# Reading a nanobody interface one substitution at a time

The target here is a DUF4158 domain-containing protein from Ktedonobacterales; DUF stands for "domain of unknown function". The binder is a nanobody, a single antibody domain that usually meets its target through three loops, CDR1, CDR2 and CDR3. Every structure and every outcome below is computed, not measured, so "binding" here always means a prediction.

Target sequence: MKCQWEHEELIEHWILSAWDQAQVGNKTGATRLGFAVLLKFFQRKGRFPFFKNEIPGGIISFVATQVGVEPSEYLQYDWQGRTIEYHRALIRKALGFKESSQEDAAHATVAHDRSASARTSR

Starting nanobody: QVQLQESGGGLVQPGGSLRLSCAASGFISRFAQLRWYRQAPGEEREFVAFITTIGGYTNYADSVKGRFTISRDNGKNTLYLQMNSLKPEDTAVYFCVAVSYFKGESWGQGTQVTVSS

Modelled complex:
Amino acid sequence: MKCQWEHEELIEHWILSAWDQAQVGNKTGATRLGFAVLLKFFQRKGRFPFFKNEIPGGIISFVATQVGVEPSEYLQYDWQGRTIEYHRALIRKALGFKESSQEDAAHATVAHDRSASARTSR
Amino acid sequence: QVQLQESGGGLVQPGGSLRLSCAASGFISRFAQLRWYRQAPGEEREFVAFITTIGGYTNYADSVKGRFTISRDNGKNTLYLQMNSLKPEDTAVYFCVAVSYFKGESWGQGTQVTVSS
């Protein structure tokens, strides 16, 4: 499962810097892990994930170890609530992004709906 | 691959303090977390505390919260455990542990702490 290139991707793009850890702050449990994953994903891709399962479990576990949270807590992070919207806003602000364009906002809304409908028992 | 050596254990009276040190043979920044565990005679190893190597997020077992403080010094490549208000039930061998980003743990040989009533 884990090959050389997967480890290099994790090391180069999914290690939380001291700055990243400062943004995570004193959050705990599911919100700590969910925020950290959103932050690193946004930094890597330039957008938020379109759906919860877009992030492979191996990446979730790698981030979880760094922030001291059990990977299973990710299941408790509410992908449809005020908390994730607040976290997205915090991340945009921390990274110097302006309020997302209407296009970006539409994509986030569509991704949320698609994630809900595309979620499988896989 | 990394060798961990604990020191600072000994005999102390109830209410006393000790500071444990753990020297690493390699860079502790290579690990995701650093931890302390302890094991009393006839018991299983018990989690005491961890610190993440980046960001310094800490967590403690309920039994030591408020009395023990985990810290590290990256420049000295050393992990610490400050133990205050020691109780007889804190008597154990204390182990330093380095947790890899990719699974796996490196364990020290342990240092004895004895709190004598």

Residues are numbered straight along each chain, not by an antibody scheme. The starting design has no reliably modelled placement on the target, so its contacts can't be described. It is the first incumbent. Each round makes one substitution in the incumbent, and a variant that is predicted to do better takes its place.

## 1. G55→H

G55 sits in CDR2 of the nanobody. The substitution gives a residue with no side chain a polar aromatic ring. H55 scores below the incumbent, which stays. Neither version has a pose the model trusts, so no contact can account for the drop. In general, replacing glycine adds bulk and takes away backbone freedom, and either could matter in a tight loop.

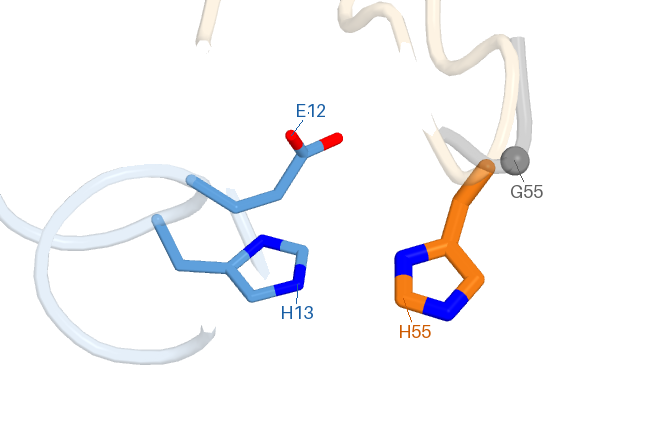
Close-up of G55→H near target residues E12 and H13, with the old side chain gray, the new one orange, the target's residues blue, and the old binder laid onto the new pose. Throughout, dashed lines are the polar contacts of just the one model drawn; a bond that most other predictions lack is treated as absent in the text.

## 2. F102→E

F102 is in CDR3. The substitution swaps a large, greasy aromatic ring for a negatively charged, flexible chain. Computed binding goes down, and F102 is kept. The placement is uncertain before and after, so what the ring was touching is unknown. The result says only that the model prefers phenylalanine to glutamate here.

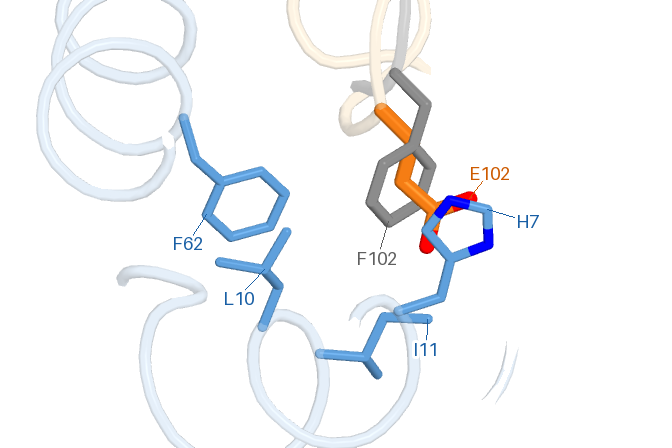
Close-up of F102→E with target residues H7, L10, I11 and F62.

## 3. Y57→P

Y57 lies towards the end of CDR2. Proline removes its aromatic ring and hydroxyl and also stiffens the backbone. The variant underperforms the incumbent in silico, so Y57 remains. Two things change at once, side chain and backbone, and without a dependable pose they can't be told apart.

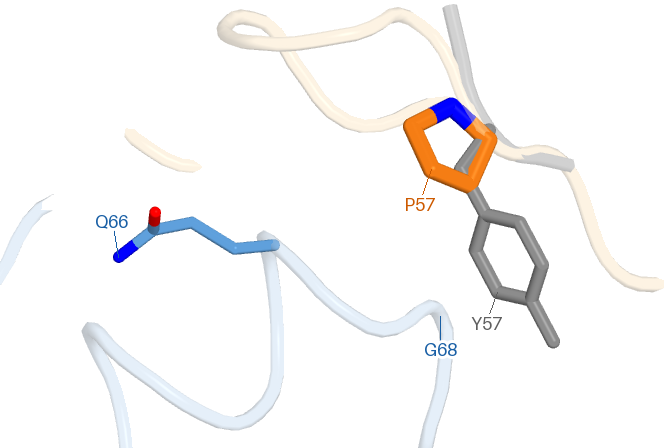
Close-up of Y57→P with target residues Q66 and G68, the old binder laid onto the new pose.

## 4. Y57→E

The same CDR2 tyrosine now becomes glutamate, which leaves the backbone ordinary but trades the ring for a negative charge. E57 is predicted to bind worse than the incumbent, which carries on unchanged. Again there are no trustworthy contacts on either side of the comparison. Proline's rigidity can't be the whole story at this position, though, since glutamate lacks it and also falls short.

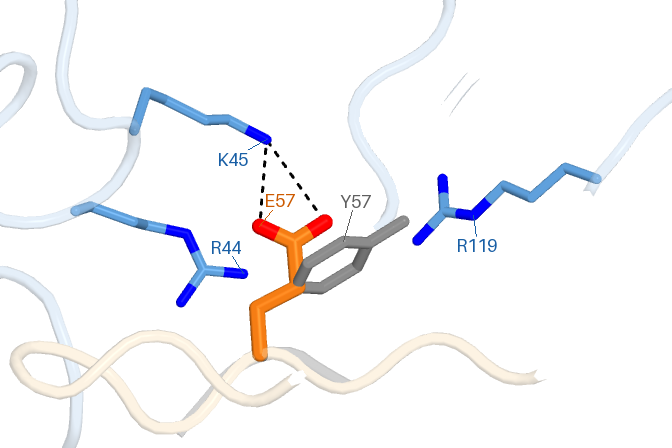
Close-up of Y57→E with target residues R44, K45 and R119, the old binder laid onto the new pose.

## 5. F50→W

F50 is at the start of CDR2. Tryptophan keeps the aromatic character and makes the side chain larger. The variant scores below the incumbent, and F50 stays. No contact can be read with confidence for either residue. The extra size brings no predicted benefit, but the reason is open.

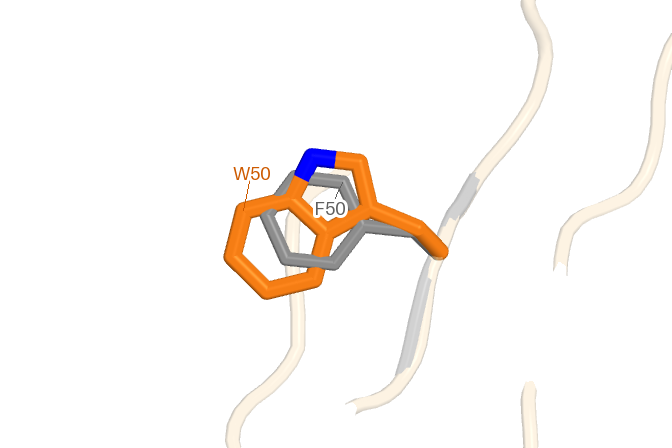
Close-up of F50→W, the old binder laid onto the new pose, with no target residue close enough to be drawn.

## 6. Y101→L

Y101 neighbors F102 in CDR3. Leucine is still hydrophobic, but it has neither the flat ring nor the hydroxyl of tyrosine. Computed binding falls, so the nanobody keeps Y101. With no settled pose, the contacts are silent on the cause. Greasiness alone, at least, doesn't replace tyrosine here.

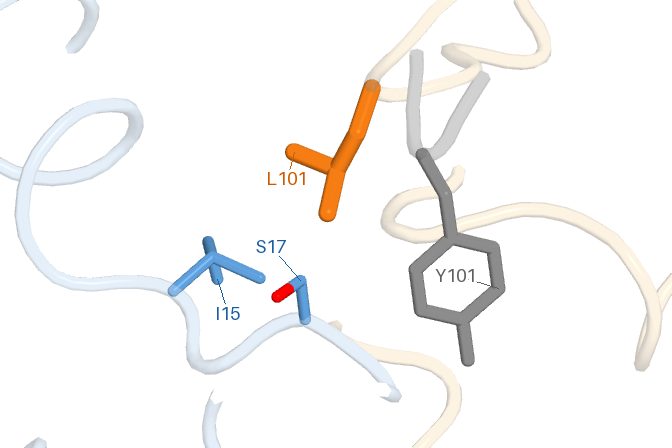
Close-up of Y101→L with target residues I15 and S17, the old binder laid onto the new pose.

## 7. Y57→I

Position 57 comes up again, this time with isoleucine, a branched hydrophobic side chain with no ring and no polar group. It underperforms in silico, and the incumbent holds. The interface is still unresolved for both versions. What isoleucine shares with proline and glutamate is the missing aromatic ring, a pattern worth remembering but not yet an explanation.

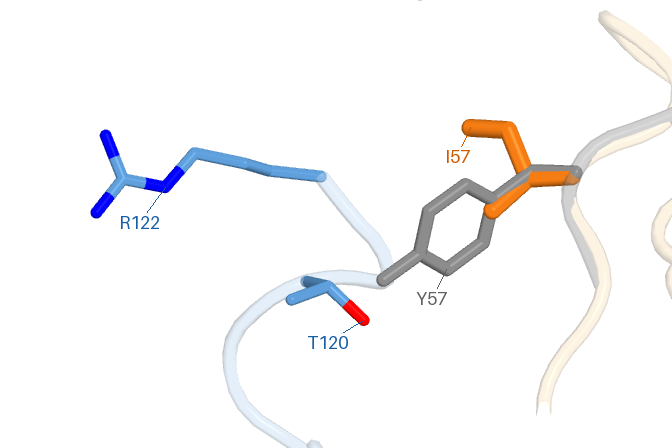
Close-up of Y57→I with target residues T120 and R122, the old binder laid onto the new pose.

## 8. Y57→Q

Glutamine is polar and uncharged, so it can form hydrogen bonds as tyrosine's hydroxyl can, but it has no ring. Q57 is predicted to bind worse, and Y57 is retained. The model offers no firm contacts to compare. Polarity without the ring is evidently not enough for it.

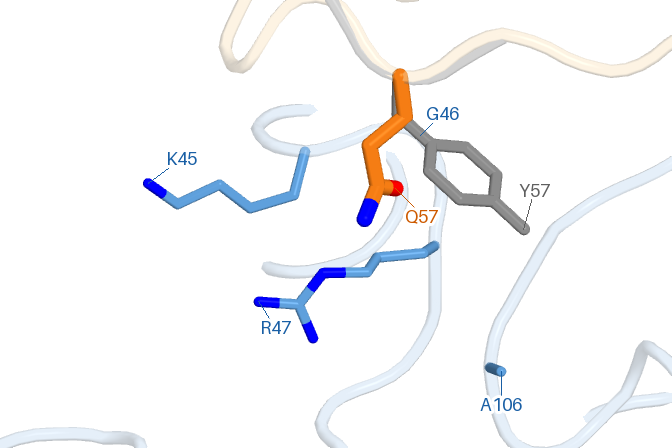
Close-up of Y57→Q with target residues K45, G46, R47 and A106, the old binder laid onto the new pose.

## 9. I54→L

I54 is in the middle of CDR2. Leucine has the same number of atoms and the same hydrophobic character; only the branch point moves, one carbon further out. Even so, the variant scores below the incumbent, and I54 stays. The change is one of shape, not polarity, but no reliable pose shows where that shape would matter.

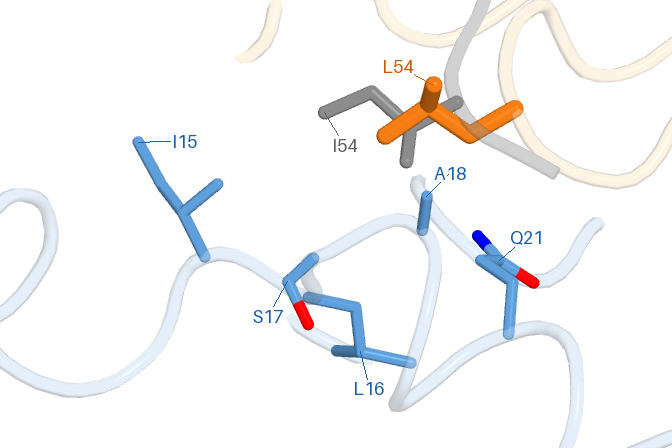
Close-up of I54→L with target residues I15, L16, S17, A18 and Q21.

## 10. F50→M

Position 50 is revisited with methionine, which is hydrophobic like phenylalanine but has a flexible chain in place of the rigid ring. M50 is predicted to bind far better and becomes the new incumbent. The model now commits to a placement, with M50 resting against the target's G68. A slim, flexible side chain may suit this spot better than an aromatic one, which would also fit tryptophan's poor showing. A single contact with a glycine still seems little to explain so large a gain.

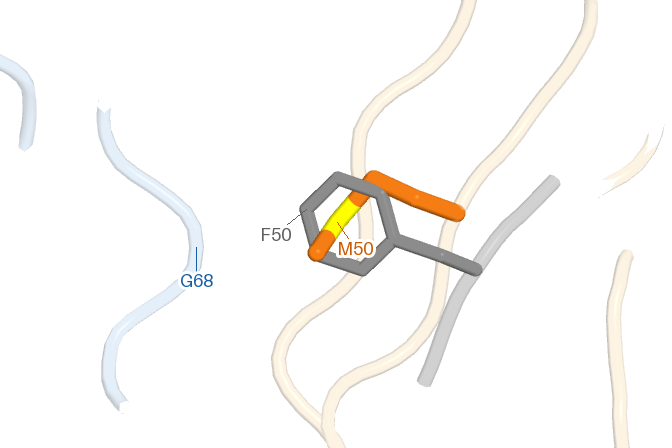
Close-up of F50→M with target residue G68.

## 11. Y57→R

Here the CDR2 tyrosine gives way to arginine, a long, positively charged chain. Computed binding goes down by a large margin, and Y57 stays. In the incumbent's pose, Y57 lies against R32 of the target; with arginine, the confident pose is lost. The likeliest common thread is the ring, which none of the five replacements tried here has. Arginine would also set like charge near like charge, but that can't be the general reason, because negatively charged glutamate fell short too.

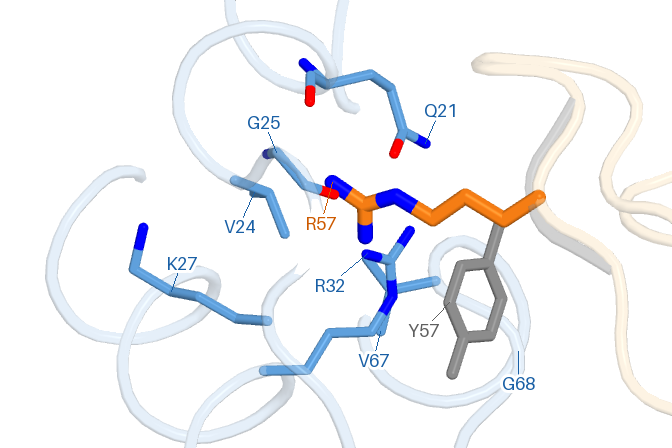
Close-up of Y57→R, the variant laid onto the earlier design's pose, with target residues including R32, Q21, V67 and G68.

## 12. F102→N

Back in CDR3, asparagine replaces phenylalanine with a smaller, polar side chain. The variant does far worse in silico, and the incumbent is unchanged. F102 now has a visible role: it packs against H7, L10, I11 and F62 of the target, a largely hydrophobic patch. N102 has no dependable pose. Asparagine probably can't fill or match a greasy surface that phenylalanine covers, and the same reasoning would apply to glutamate.

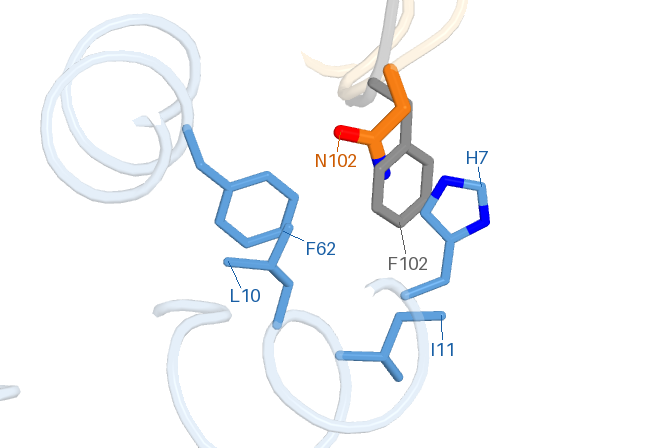
Close-up of F102→N, the variant laid onto the earlier design's pose, with target residues H7, L10, I11 and F62.

## 13. I54→V

Valine trims one carbon from the CDR2 isoleucine and keeps the branch next to the backbone. V54 outperforms the incumbent in silico and replaces it. I54 touches the target's Q21 and also hydrogen-bonds to it through its own backbone. Both of those contacts remain with valine, and V54 also packs against A18. The smaller side chain may simply fit better here, whereas leucine, no smaller than isoleucine, had brought no gain.

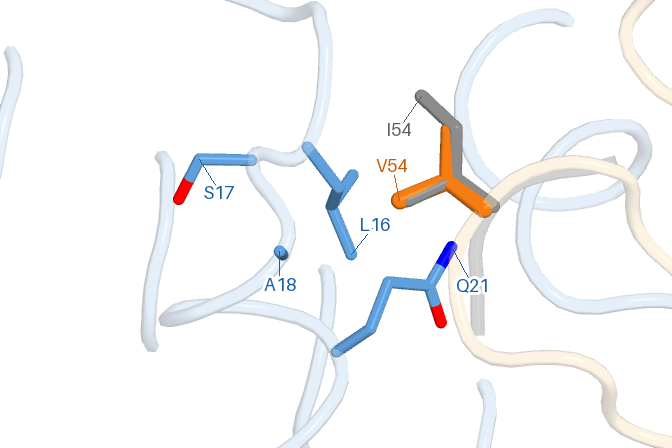
Close-up of I54→V with target residues L16, S17, A18 and Q21.

## 14. F102→H

Histidine is a subtler change to the CDR3 phenylalanine, since it keeps an aromatic ring but makes it smaller and polar. The variant is predicted to bind far worse, and F102 stays. The packing against H7, L10, I11 and F62 is no longer modelled with any confidence. A ring alone doesn't seem to be enough; the patch appears to favor one that is fully hydrophobic.

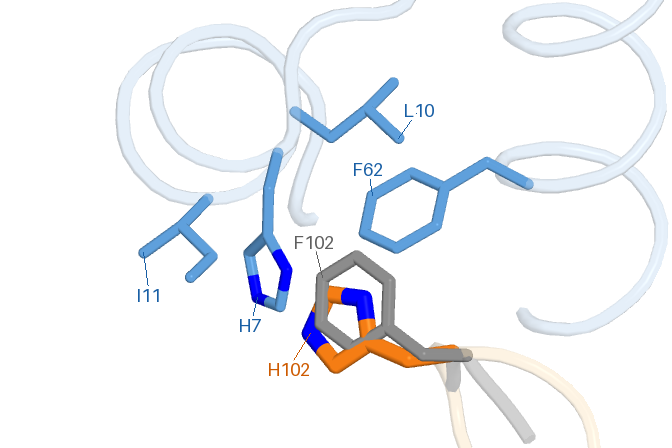
Close-up of F102→H, the variant laid onto the earlier design's pose, with target residues H7, L10, I11 and F62.

## 15. Y101→E

Glutamate replaces the ring of this CDR3 tyrosine with a negative charge. The variant scores far below the incumbent, and Y101 is kept. Y101 packs against F62 and Q66 of the target, whereas the placement of E101 is unreliable. Losing the aromatic surface beside F62 is a plausible cause, and it would cover leucine's earlier shortfall as well.

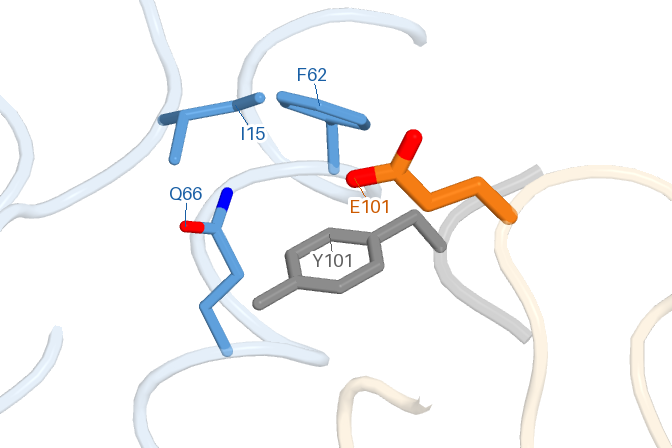
Close-up of Y101→E, the variant laid onto the earlier design's pose, with target residues I15, F62 and Q66.

## 16. R35→V

R35 belongs to CDR1. Valine is shorter, uncharged and hydrophobic. Computed binding drops sharply, and R35 remains. The arginine makes no lasting contact with the target, yet the pose is no longer confident without it. Lost target contacts can't explain this, because there were none to lose. The arginine may help the nanobody hold its own shape, but the modelled contacts don't show it.

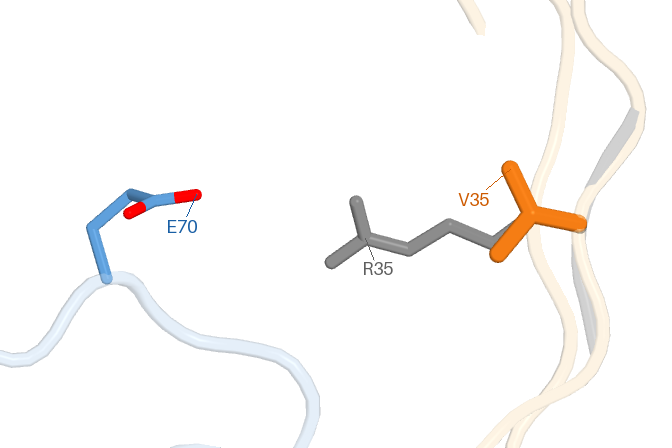
Close-up of R35→V, the variant laid onto the earlier design's pose, with target residue E70.

## 17. K103→G

K103 follows F102 in CDR3. Glycine removes the whole side chain, along with its positive charge. The variant is predicted to bind better and becomes the incumbent. Neither K103 nor G103 has a steady contact with the target, so the interface doesn't explain the gain. An indirect effect, such as a freer loop, is possible but unproven.

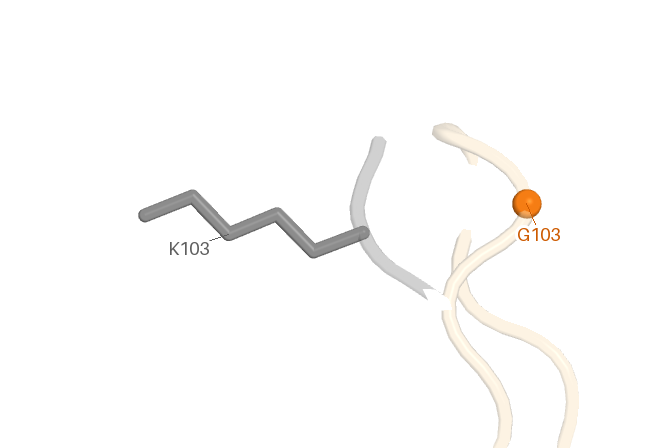
Close-up of K103→G, the old binder laid onto the new pose, with no target residue close enough to be drawn.

## The final design

The best design overall carries F50→M, I54→V and K103→G. It is predicted to bind far better than the starting nanobody, and its interface is modelled with confidence.

Final nanobody: QVQLQESGGGLVQPGGSLRLSCAASGFISRFAQLRWYRQAPGEEREFVAMITTVGGYTNYADSVKGRFTISRDNGKNTLYLQMNSLKPEDTAVYFCVAVSYFGGESWGQGTQVTVSS

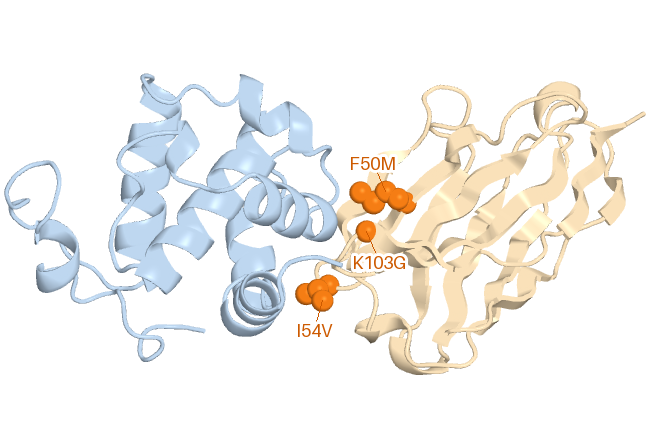
The whole final complex, with the target pale blue, the binder pale orange, and the side chains that differ from the start shown as orange spheres.

## What this target wants from a binder

The predictions favor two neighboring aromatic residues in CDR3. F102 covers H7, L10, I11 and F62 of the target, and charged, small polar and polar aromatic replacements all lose. Next to it, Y101 packs on F62 and Q66, and neither leucine nor glutamate stands in for it. Both positions are best left aromatic.

CDR2 asks for more varied side chains. Position 57 favors tyrosine, which lies against R32; all five ringless replacements do worse. Position 50, beside G68, favors flexible methionine over phenylalanine or tryptophan. Position 54 favors compact, branched valine, which touches A18 and Q21 while its backbone hydrogen-bonds to Q21. The tryptophan and leucine results came before there was a confident pose, so they are weaker evidence about fit.

Other contacts in the final model were never tested by substitution. In CDR1, A32 packs on T65 and Q66, while the side chain of Q33 hydrogen-bonds to the backbone of T65. In CDR2, T52 packs on V67. Keeping them is the cautious choice.

Some positions matter in the predictions without touching the target. R35 is better kept than changed to valine, and glycine is preferred to lysine at 103, though the contacts explain neither. G55 is also better left alone than changed to histidine. Above all, the predictions advise against putting charge or polarity where F102 meets the hydrophobic patch, and against giving up the rings at 57 and 101.